The target is a 3'-5' exoribonuclease from an unclassified Niveibacterium.

Target sequence: MLVFIDTEFTSLTSAQLLSIGLVTEAGDRFYGEMTNVSIAACSDFVRPEVLPLLGLIPPTAEGSTHVVASALNKWLSSLAHVGLVIDFVGDLTLLDDLLGQRHPSIAAVVDAGPLASQSTFSDAQDRVWRAHANMRHHALIDAMALAEGWRALMSERAQQDS

Starting nanobody, numbered sequentially along the chain: QVQLQESGGGLVQAGGSLRLSCAASGSISSIFMTDWDRQAPGKQRELVATIILDDFTIYADSVKGRFTISRDNAKNTVYLQMNSLKPEDTAVYYCNARKFSARGRLEFYWGQGTQVTVSS

Predicted complex (target, then binder):
Amino acid sequence: MLVFIDTEFTSLTSAQLLSIGLVTEAGDRFYGEMTNVSIAACSDFVRPEVLPLLGLIPPTAEGSTHVVASALNKWLSSLAHVGLVIDFVGDLTLLDDLLGQRHPSIAAVVDAGPLASQSTFSDAQDRVWRAHANMRHHALIDAMALAEGWRALMSERAQQDS
Amino acid sequence: QVQLQESGGGLVQAGGSLRLSCAASGSISSIFMTDWDRQAPGKQRELVATIILDDFTIYADSVKGRFTISRDNAKNTVYLQMNSLKPEDTAVYYCNARKFSARGRLEFYWGQGTQVTVSS
Repeated sequence: MLVFIDTEFTSLTSAQLLSIGLVTEAGDRFYGEMTNVSIAACSDFVRPEVLPLLGLIPPTAEGSTHVVASALNKWLSSLAHVGLVIDFVGDLTLLDDLLGQRHPSIAAVVDAGPLASQSTFSDAQDRVWRAHANMRHHALIDAMALAEGWRALMSERAQQDS
Repeated sequence: QVQLQESGGGLVQAGGSLRLSCAASGSISSIFMTDWDRQAPGKQRELVATIILDDFTIYADSVKGRFTISRDNAKNTVYLQMNSLKPEDTAVYYCNARKFSARGRLEFYWGQGTQVTVSS
């Protein structure tokens, strides 16, 4: 089963997790929001672009590291043989840090970076952001955008196969 | 519609090798995930190997180091190379594929299965 991930975090130089979104190939979702965030640790980009989006979508889990990690561990444990799809290695690092290990359900890590450079993929991501009040830099919406980019590219290949 | 045809099964002595093929009825460029499963008589179907796109692979612990999954886009075929075969590998082997349709629907396709029998 493929699972698409995005994270939002305070800064590139001292990343603290703010939120995490996961979407399966079938459209099942997990969304976590951290409540103990350091606003002072947030970059000049994160404060106006990320923080206002927190609280706009009801999370699957919200709280401290332990609360969010416990809920995410249960959600991932309901899945088997996960291929985790990433477009930024930091999302994987923040996930492993949140859970304290590589989750046993994650059997492979799939780098979507090469696919995400294709216009069919990026155009599909833009459509997701437009459809969701331009909520780019929301972890759940960005995970949905990654999943839609994948779906759109594979659907284009299917059209070319026919 | 994709049609999958499995081949390469048969009878082999323990320690031998077989290569299974899962041939698609057309281009596999839209297939993003292919699994090999197996089912022995009276047992549940189990995952053996997975390939995602061209080169992200997953193996069951029981086959790691002995089996290799690979994909050949030019031949529209996914292979399972099975080396150092054991009597415990005796099963029907099934390939299945996941794709999105031209309309973006998640679709699953199954092959008919091929028998592998490993004699001691």

Every structure and outcome here comes from computational prediction, and none has been checked by experiment.

## Step 1: I52T + F56R

With I52T + F56R, the nanobody was predicted to bind the target far less tightly. Both positions lie in CDR2, where I52 had rested against the target's L2 and V110, and F56 against V110. The variant could not be placed reliably on the target. A small polar group and a positive charge probably suit this greasy patch poorly, though their effects cannot be separated. The starting design remained the template, the best design so far.

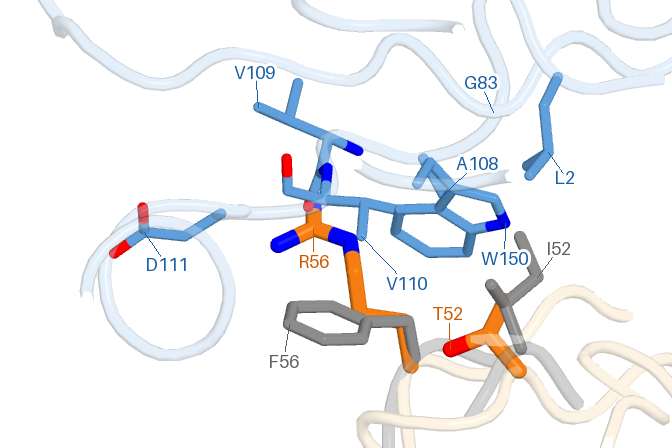
I52T + F56R laid onto the earlier pose near the target's L2 and V110, with old side chains in gray, new ones in orange and target residues in blue. Each close-up shows one of several predicted models, with close polar atoms joined by dashes; some don't hold up in repeat predictions, and the text doesn't count them.

## Step 2: F100Y

F100Y, placed in the template, was predicted to favor binding. In CDR3, F100 had leaned on the target's R151 and M154. Tyrosine kept those contacts and added a hydrogen bond to the backbone of target E25, a likely source of the gain, since its hydroxyl offers a polar link without giving up the ring. The nanobody's M33 and I52 also picked up contacts with L2 and W150, respectively. This variant became the template.

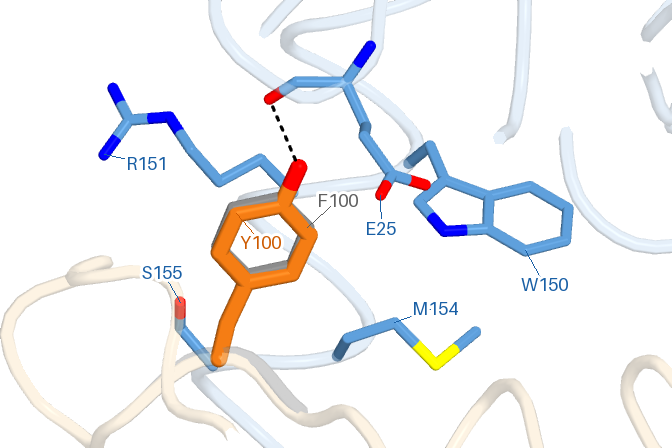
F100Y with the target's E25, R151 and M154.

## Step 3: M33Q

Predicted binding strength for the M33Q variant was far lower than for the template. This CDR1 methionine had touched the target's L2, and with glutamine there, no dependable binding pose emerged. The two side chains are similar in length, which suggests that the polar amide was the trouble. M33 stayed.

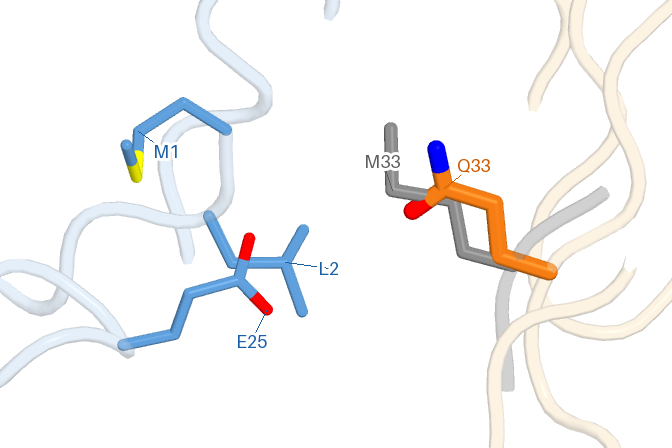
M33Q near the target's M1, L2 and E25.

## Step 4: S27D + L106Y

The computed affinity with S27D + L106Y trailed the template's by a wide margin. S27 in CDR1 had hydrogen bonded to the target's D161, while L106 in CDR3 lay against target E25. The model found no convincing arrangement for the new complex. Aspartate might be repelled by D161, and tyrosine might crowd E25, but neither was tried alone. Both were dropped.

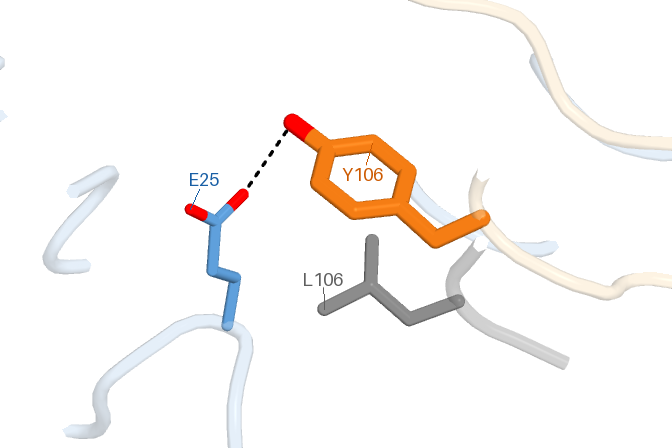
L106Y beside the target's E25.

## Step 5: Y100L + G104R

Y100L + G104R versus the template: much weaker in the prediction, with the binding position left uncertain. Leucine removed the ring that had met the target's R151 and M154, along with the hydroxyl that reached the E25 backbone. G104, also in CDR3, had used its backbone to hydrogen bond with R151, so arginine there could bring both bulk and a like charge too close. Either mutation could account for the loss, and neither was kept.

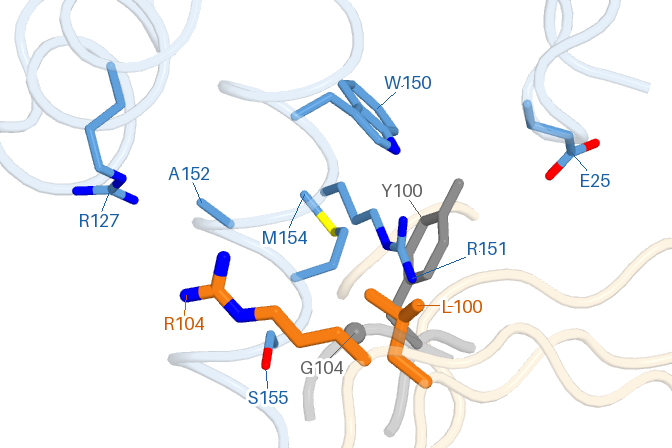
Y100L + G104R among the target's E25, R151, M154 and S155.

## Step 6: S30Y + K99Y

Once S30Y + K99Y was made, the modelled interaction stayed about as strong as in the template. S30 in CDR1 had touched the target's R157 and A158 and hydrogen bonded to D161; tyrosine lay against M154 and R157 instead. The nanobody's S27 and S29 also lost their bonds to D161, while I28 reached A158 and S29 bonded to the backbone of A158 and Q160. These trades may have cancelled out. Position 99 in CDR3 only grazed A158 with either side chain. The template was unchanged.

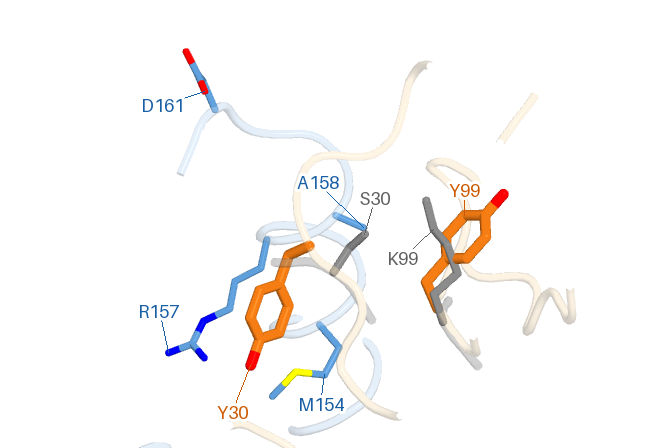
S30Y + K99Y near the target's M154, R157, A158 and D161.

## Step 7: R105Y

With R105Y, the nanobody was expected to bind about as tightly as before. Neither side chain at this CDR3 position made lasting contact with the target, which probably explains why swapping a charge for a ring mattered so little. R105 was retained.

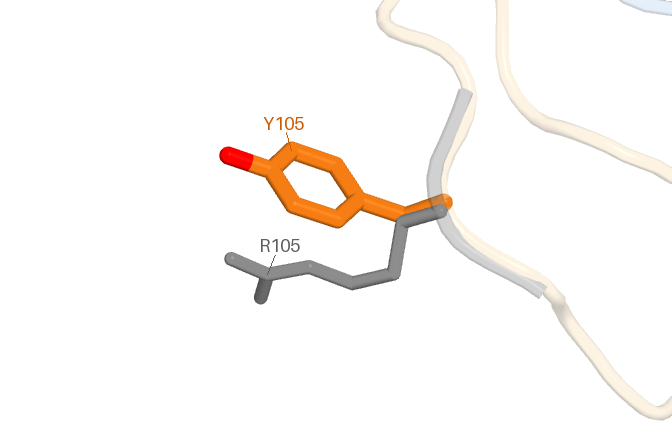
R105Y, with no target residue close enough to be drawn.

## Step 8: F32N

Introducing F32N into the template was predicted to be highly unfavorable to binding. F32 in CDR1 had nestled among the target's L2, W150 and M154, and the asparagine variant had no trustworthy pose. A small amide cannot cover that hydrophobic surface as a ring does, so this mutation likely removed a central anchor. F32 stayed.

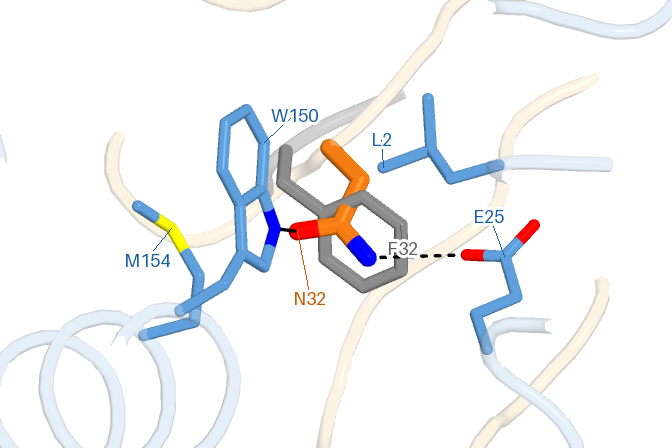
F32N with the target's L2, E25, W150 and M154.

## Step 9: S29N

Computed binding strength for the S29N variant was roughly level with the template. The CDR1 serine had hydrogen bonded to the target's D161, whereas asparagine only brushed R157 and D161. The nanobody's M33 also lost touch with L2. That particular hydrogen bond seemed dispensable, perhaps because water competes for such bonds near a flexible chain end. The mutation was not adopted.

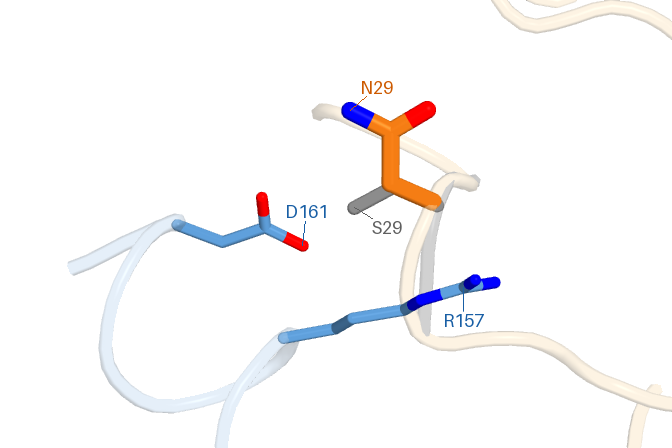
S29N near the target's R157 and D161.

## Step 10: G104H

The predicted affinity conferred by G104H fell far short of the template's. Glycine's backbone had bonded to the target's R151, and with histidine the model could not settle on a complex. Here position 104 changed alone, and the result agreed with the arginine variant of step 5. The loop may need glycine's backbone freedom, or there may be no room for a large side chain. G104 was kept.

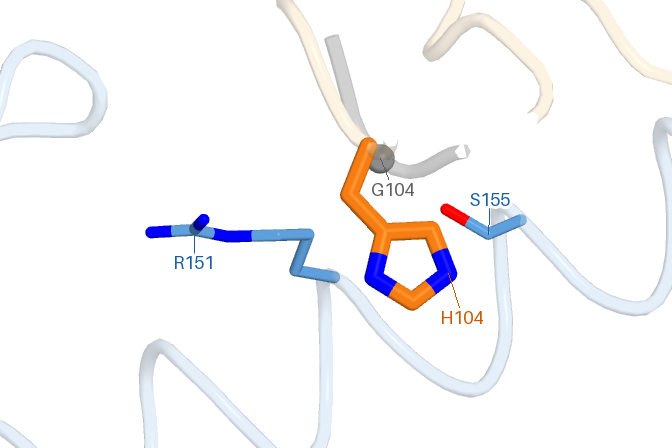
G104H beside the target's R151 and S155.

## Step 11: I58F + K99R

I58F + K99R against the template: stronger, according to the model. I58 in CDR2 had contacted the target's A107 and A108, while phenylalanine met only A107. Arginine at 99 skimmed A158, just as lysine had. Elsewhere, the nanobody's F32 gained contact with E25, Y100 with W150 and L106 with A26, although A102 lost its backbone bond to Q159. The mutated sites do not explain the gain themselves; a better overall seating might, and neither mutation can be credited alone. Both entered the template.

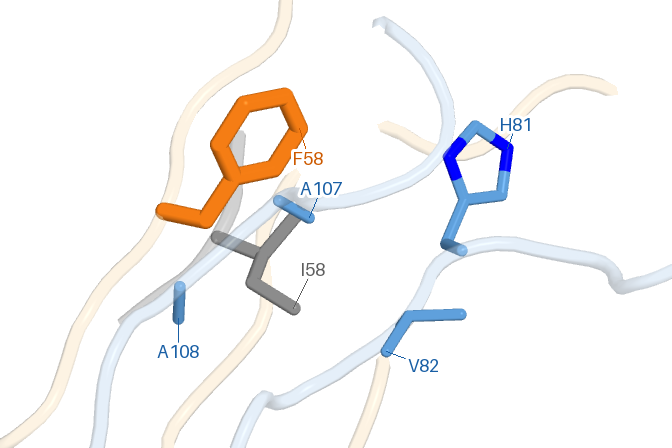
I58F near the target's H81, A107 and A108.

## Step 12: F56Y

Once F56Y was made, the predicted interaction was strengthened. F56 in CDR2 had lain against the target's V110 and D111. Tyrosine held on to V110 and formed a hydrogen bond to the D111 backbone, while the nanobody's L53 lost contact with M154. As at position 100, the benefit plausibly came from keeping a ring in place and giving it a hydroxyl within reach of the target's main chain. Y56 was carried forward.

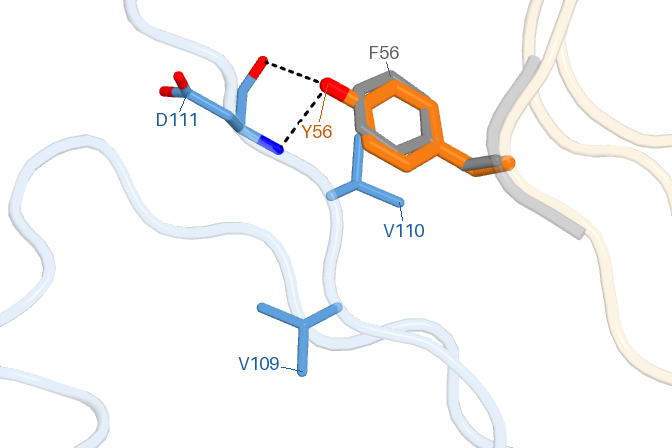
F56Y with the target's V109, V110 and D111.

## Step 13: F32Y + F108D

With F32Y + F108D, the nanobody appeared to bind about as tightly in the model. Y32 preserved the ring's contacts with the target's L2, W150 and M154, and hydrogen bonded to E25, which F32 had simply touched. In CDR3, F108 had been at the fringe of E25, and aspartate made no consistent contact. The nanobody's M33 also slipped away from M1. The new bond either added little or was offset by the other changes. Neither mutation was kept.

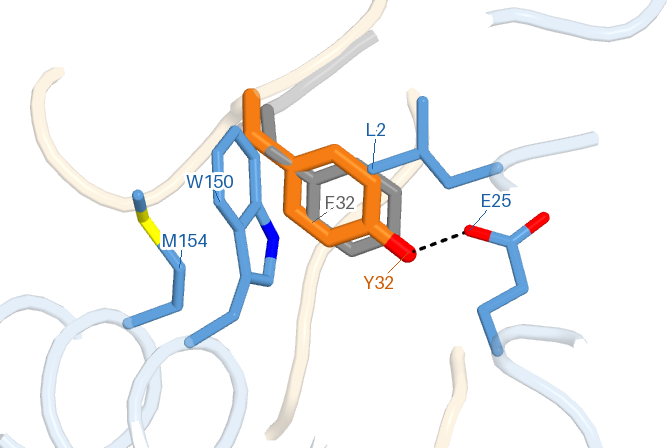
F32Y with the target's L2, E25, W150 and M154.

## Step 14: M33Q

M33Q, placed in the updated template, was predicted to be very unfavorable to binding. This time there was a pose to inspect. M33 had rested on the target's M1, but glutamine only skirted L2, and the nanobody's I52 lost its own contact with L2. In CDR1, S27 and S30 gave up hydrogen bonds to D161 as I28 and S29 formed backbone bonds to it. M33 had lost contacts harmlessly in steps 9 and 13, so the larger problem may be that a polar group here unsettles its neighbors. The template kept M33.

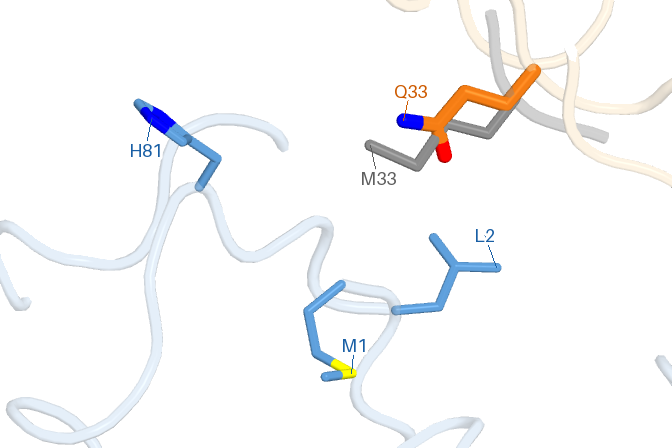
M33Q near the target's M1, L2 and H81.

## Step 15: I28V

Modelled binding strength for the I28V variant was lower than for the template. I28 in CDR1 had no persistent contact with the target, while V28 and its neighbor S29 made backbone hydrogen bonds to target D161. Meanwhile, S30 lost its bond to D161 and M33 its contact with M1. These exchanges do not clearly explain the decline, though isoleucine may help shape the loop. I28 stayed.

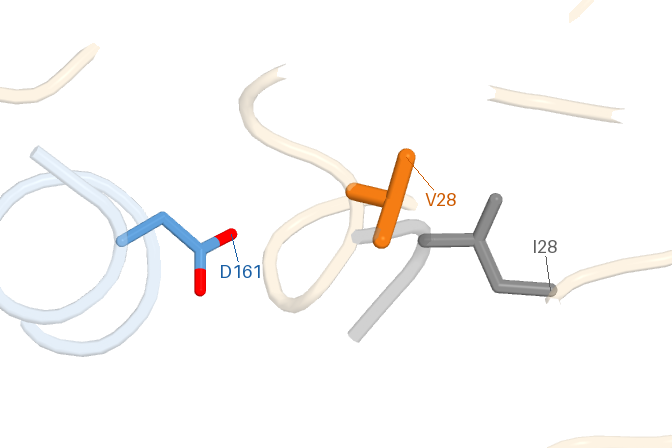
I28V near the target's D161.

## Step 16: F32Y + M33Q

The expected affinity with F32Y + M33Q lagged far behind the template's. Y32 kept the ring's contacts with the target's L2, E25, W150 and M154 and added a hydrogen bond to E25, as did the nanobody's Y100. Yet Q33 again left M1 and hardly reached L2, I52 lost L2, and the bonds from S27 and S30 to D161 gave way to backbone ones from I28 and S29. The resemblance to step 14 points to M33Q as the likely cause, with the extra bonds unable to compensate. The pair was discarded.

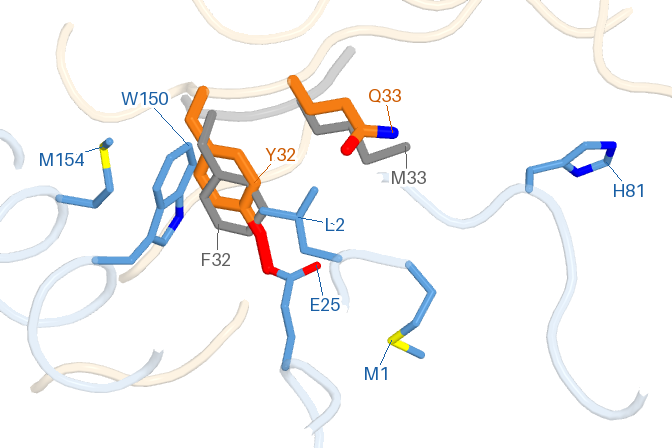
F32Y + M33Q among the target's M1, L2, E25, W150 and M154.

## What the target wants

The best design was the template from step 12, carrying F56Y + I58F + K99R + F100Y. It had a confidently modelled interface and was predicted to bind far better than the starting nanobody.

Final sequence: QVQLQESGGGLVQAGGSLRLSCAASGSISSIFMTDWDRQAPGKQRELVATIILDDYTFYADSVKGRFTISRDNAKNTVYLQMNSLKPEDTAVYYCNARRYSARGRLEFYWGQGTQVTVSS

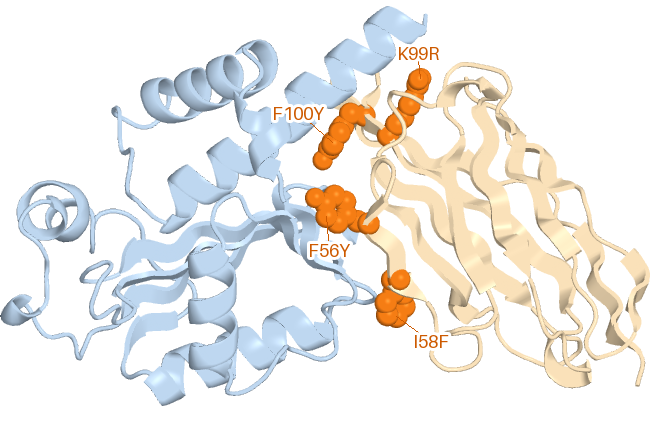
The final complex, with the target in pale blue, the nanobody in pale orange and the side chains that differ from the start as orange spheres.

The predictions favor hydrophobic cover for the target's M1, L2, V110, W150 and M154. On the nanobody, that means an aromatic ring at 32 and methionine at 33, supported by I52 and L53. They also favor tyrosine at 56 and 100, where the ring keeps its contacts and the hydroxyl can reach the target's backbone at D111 and E25. F58 and R99 helped as a pair.

Around this core, the final model has a salt bridge from the nanobody's R98 to E25, CDR3 backbone bonds to R151, S155 and Q159, and CDR1 serines bonded to D161. Positions 29 and 105 tolerated the substitutions tried, and 30 and 99 tolerated tyrosine together.

The predictions argue against polar amides at 32 or 33, a bulky replacement for G104, and shortening I28 to valine. I52T + F56R and S27D + L106Y were also strongly disfavored, though only tried as pairs. Across the designs, new hydrogen bonds looked most useful when the hydrophobic contacts beneath them stayed intact.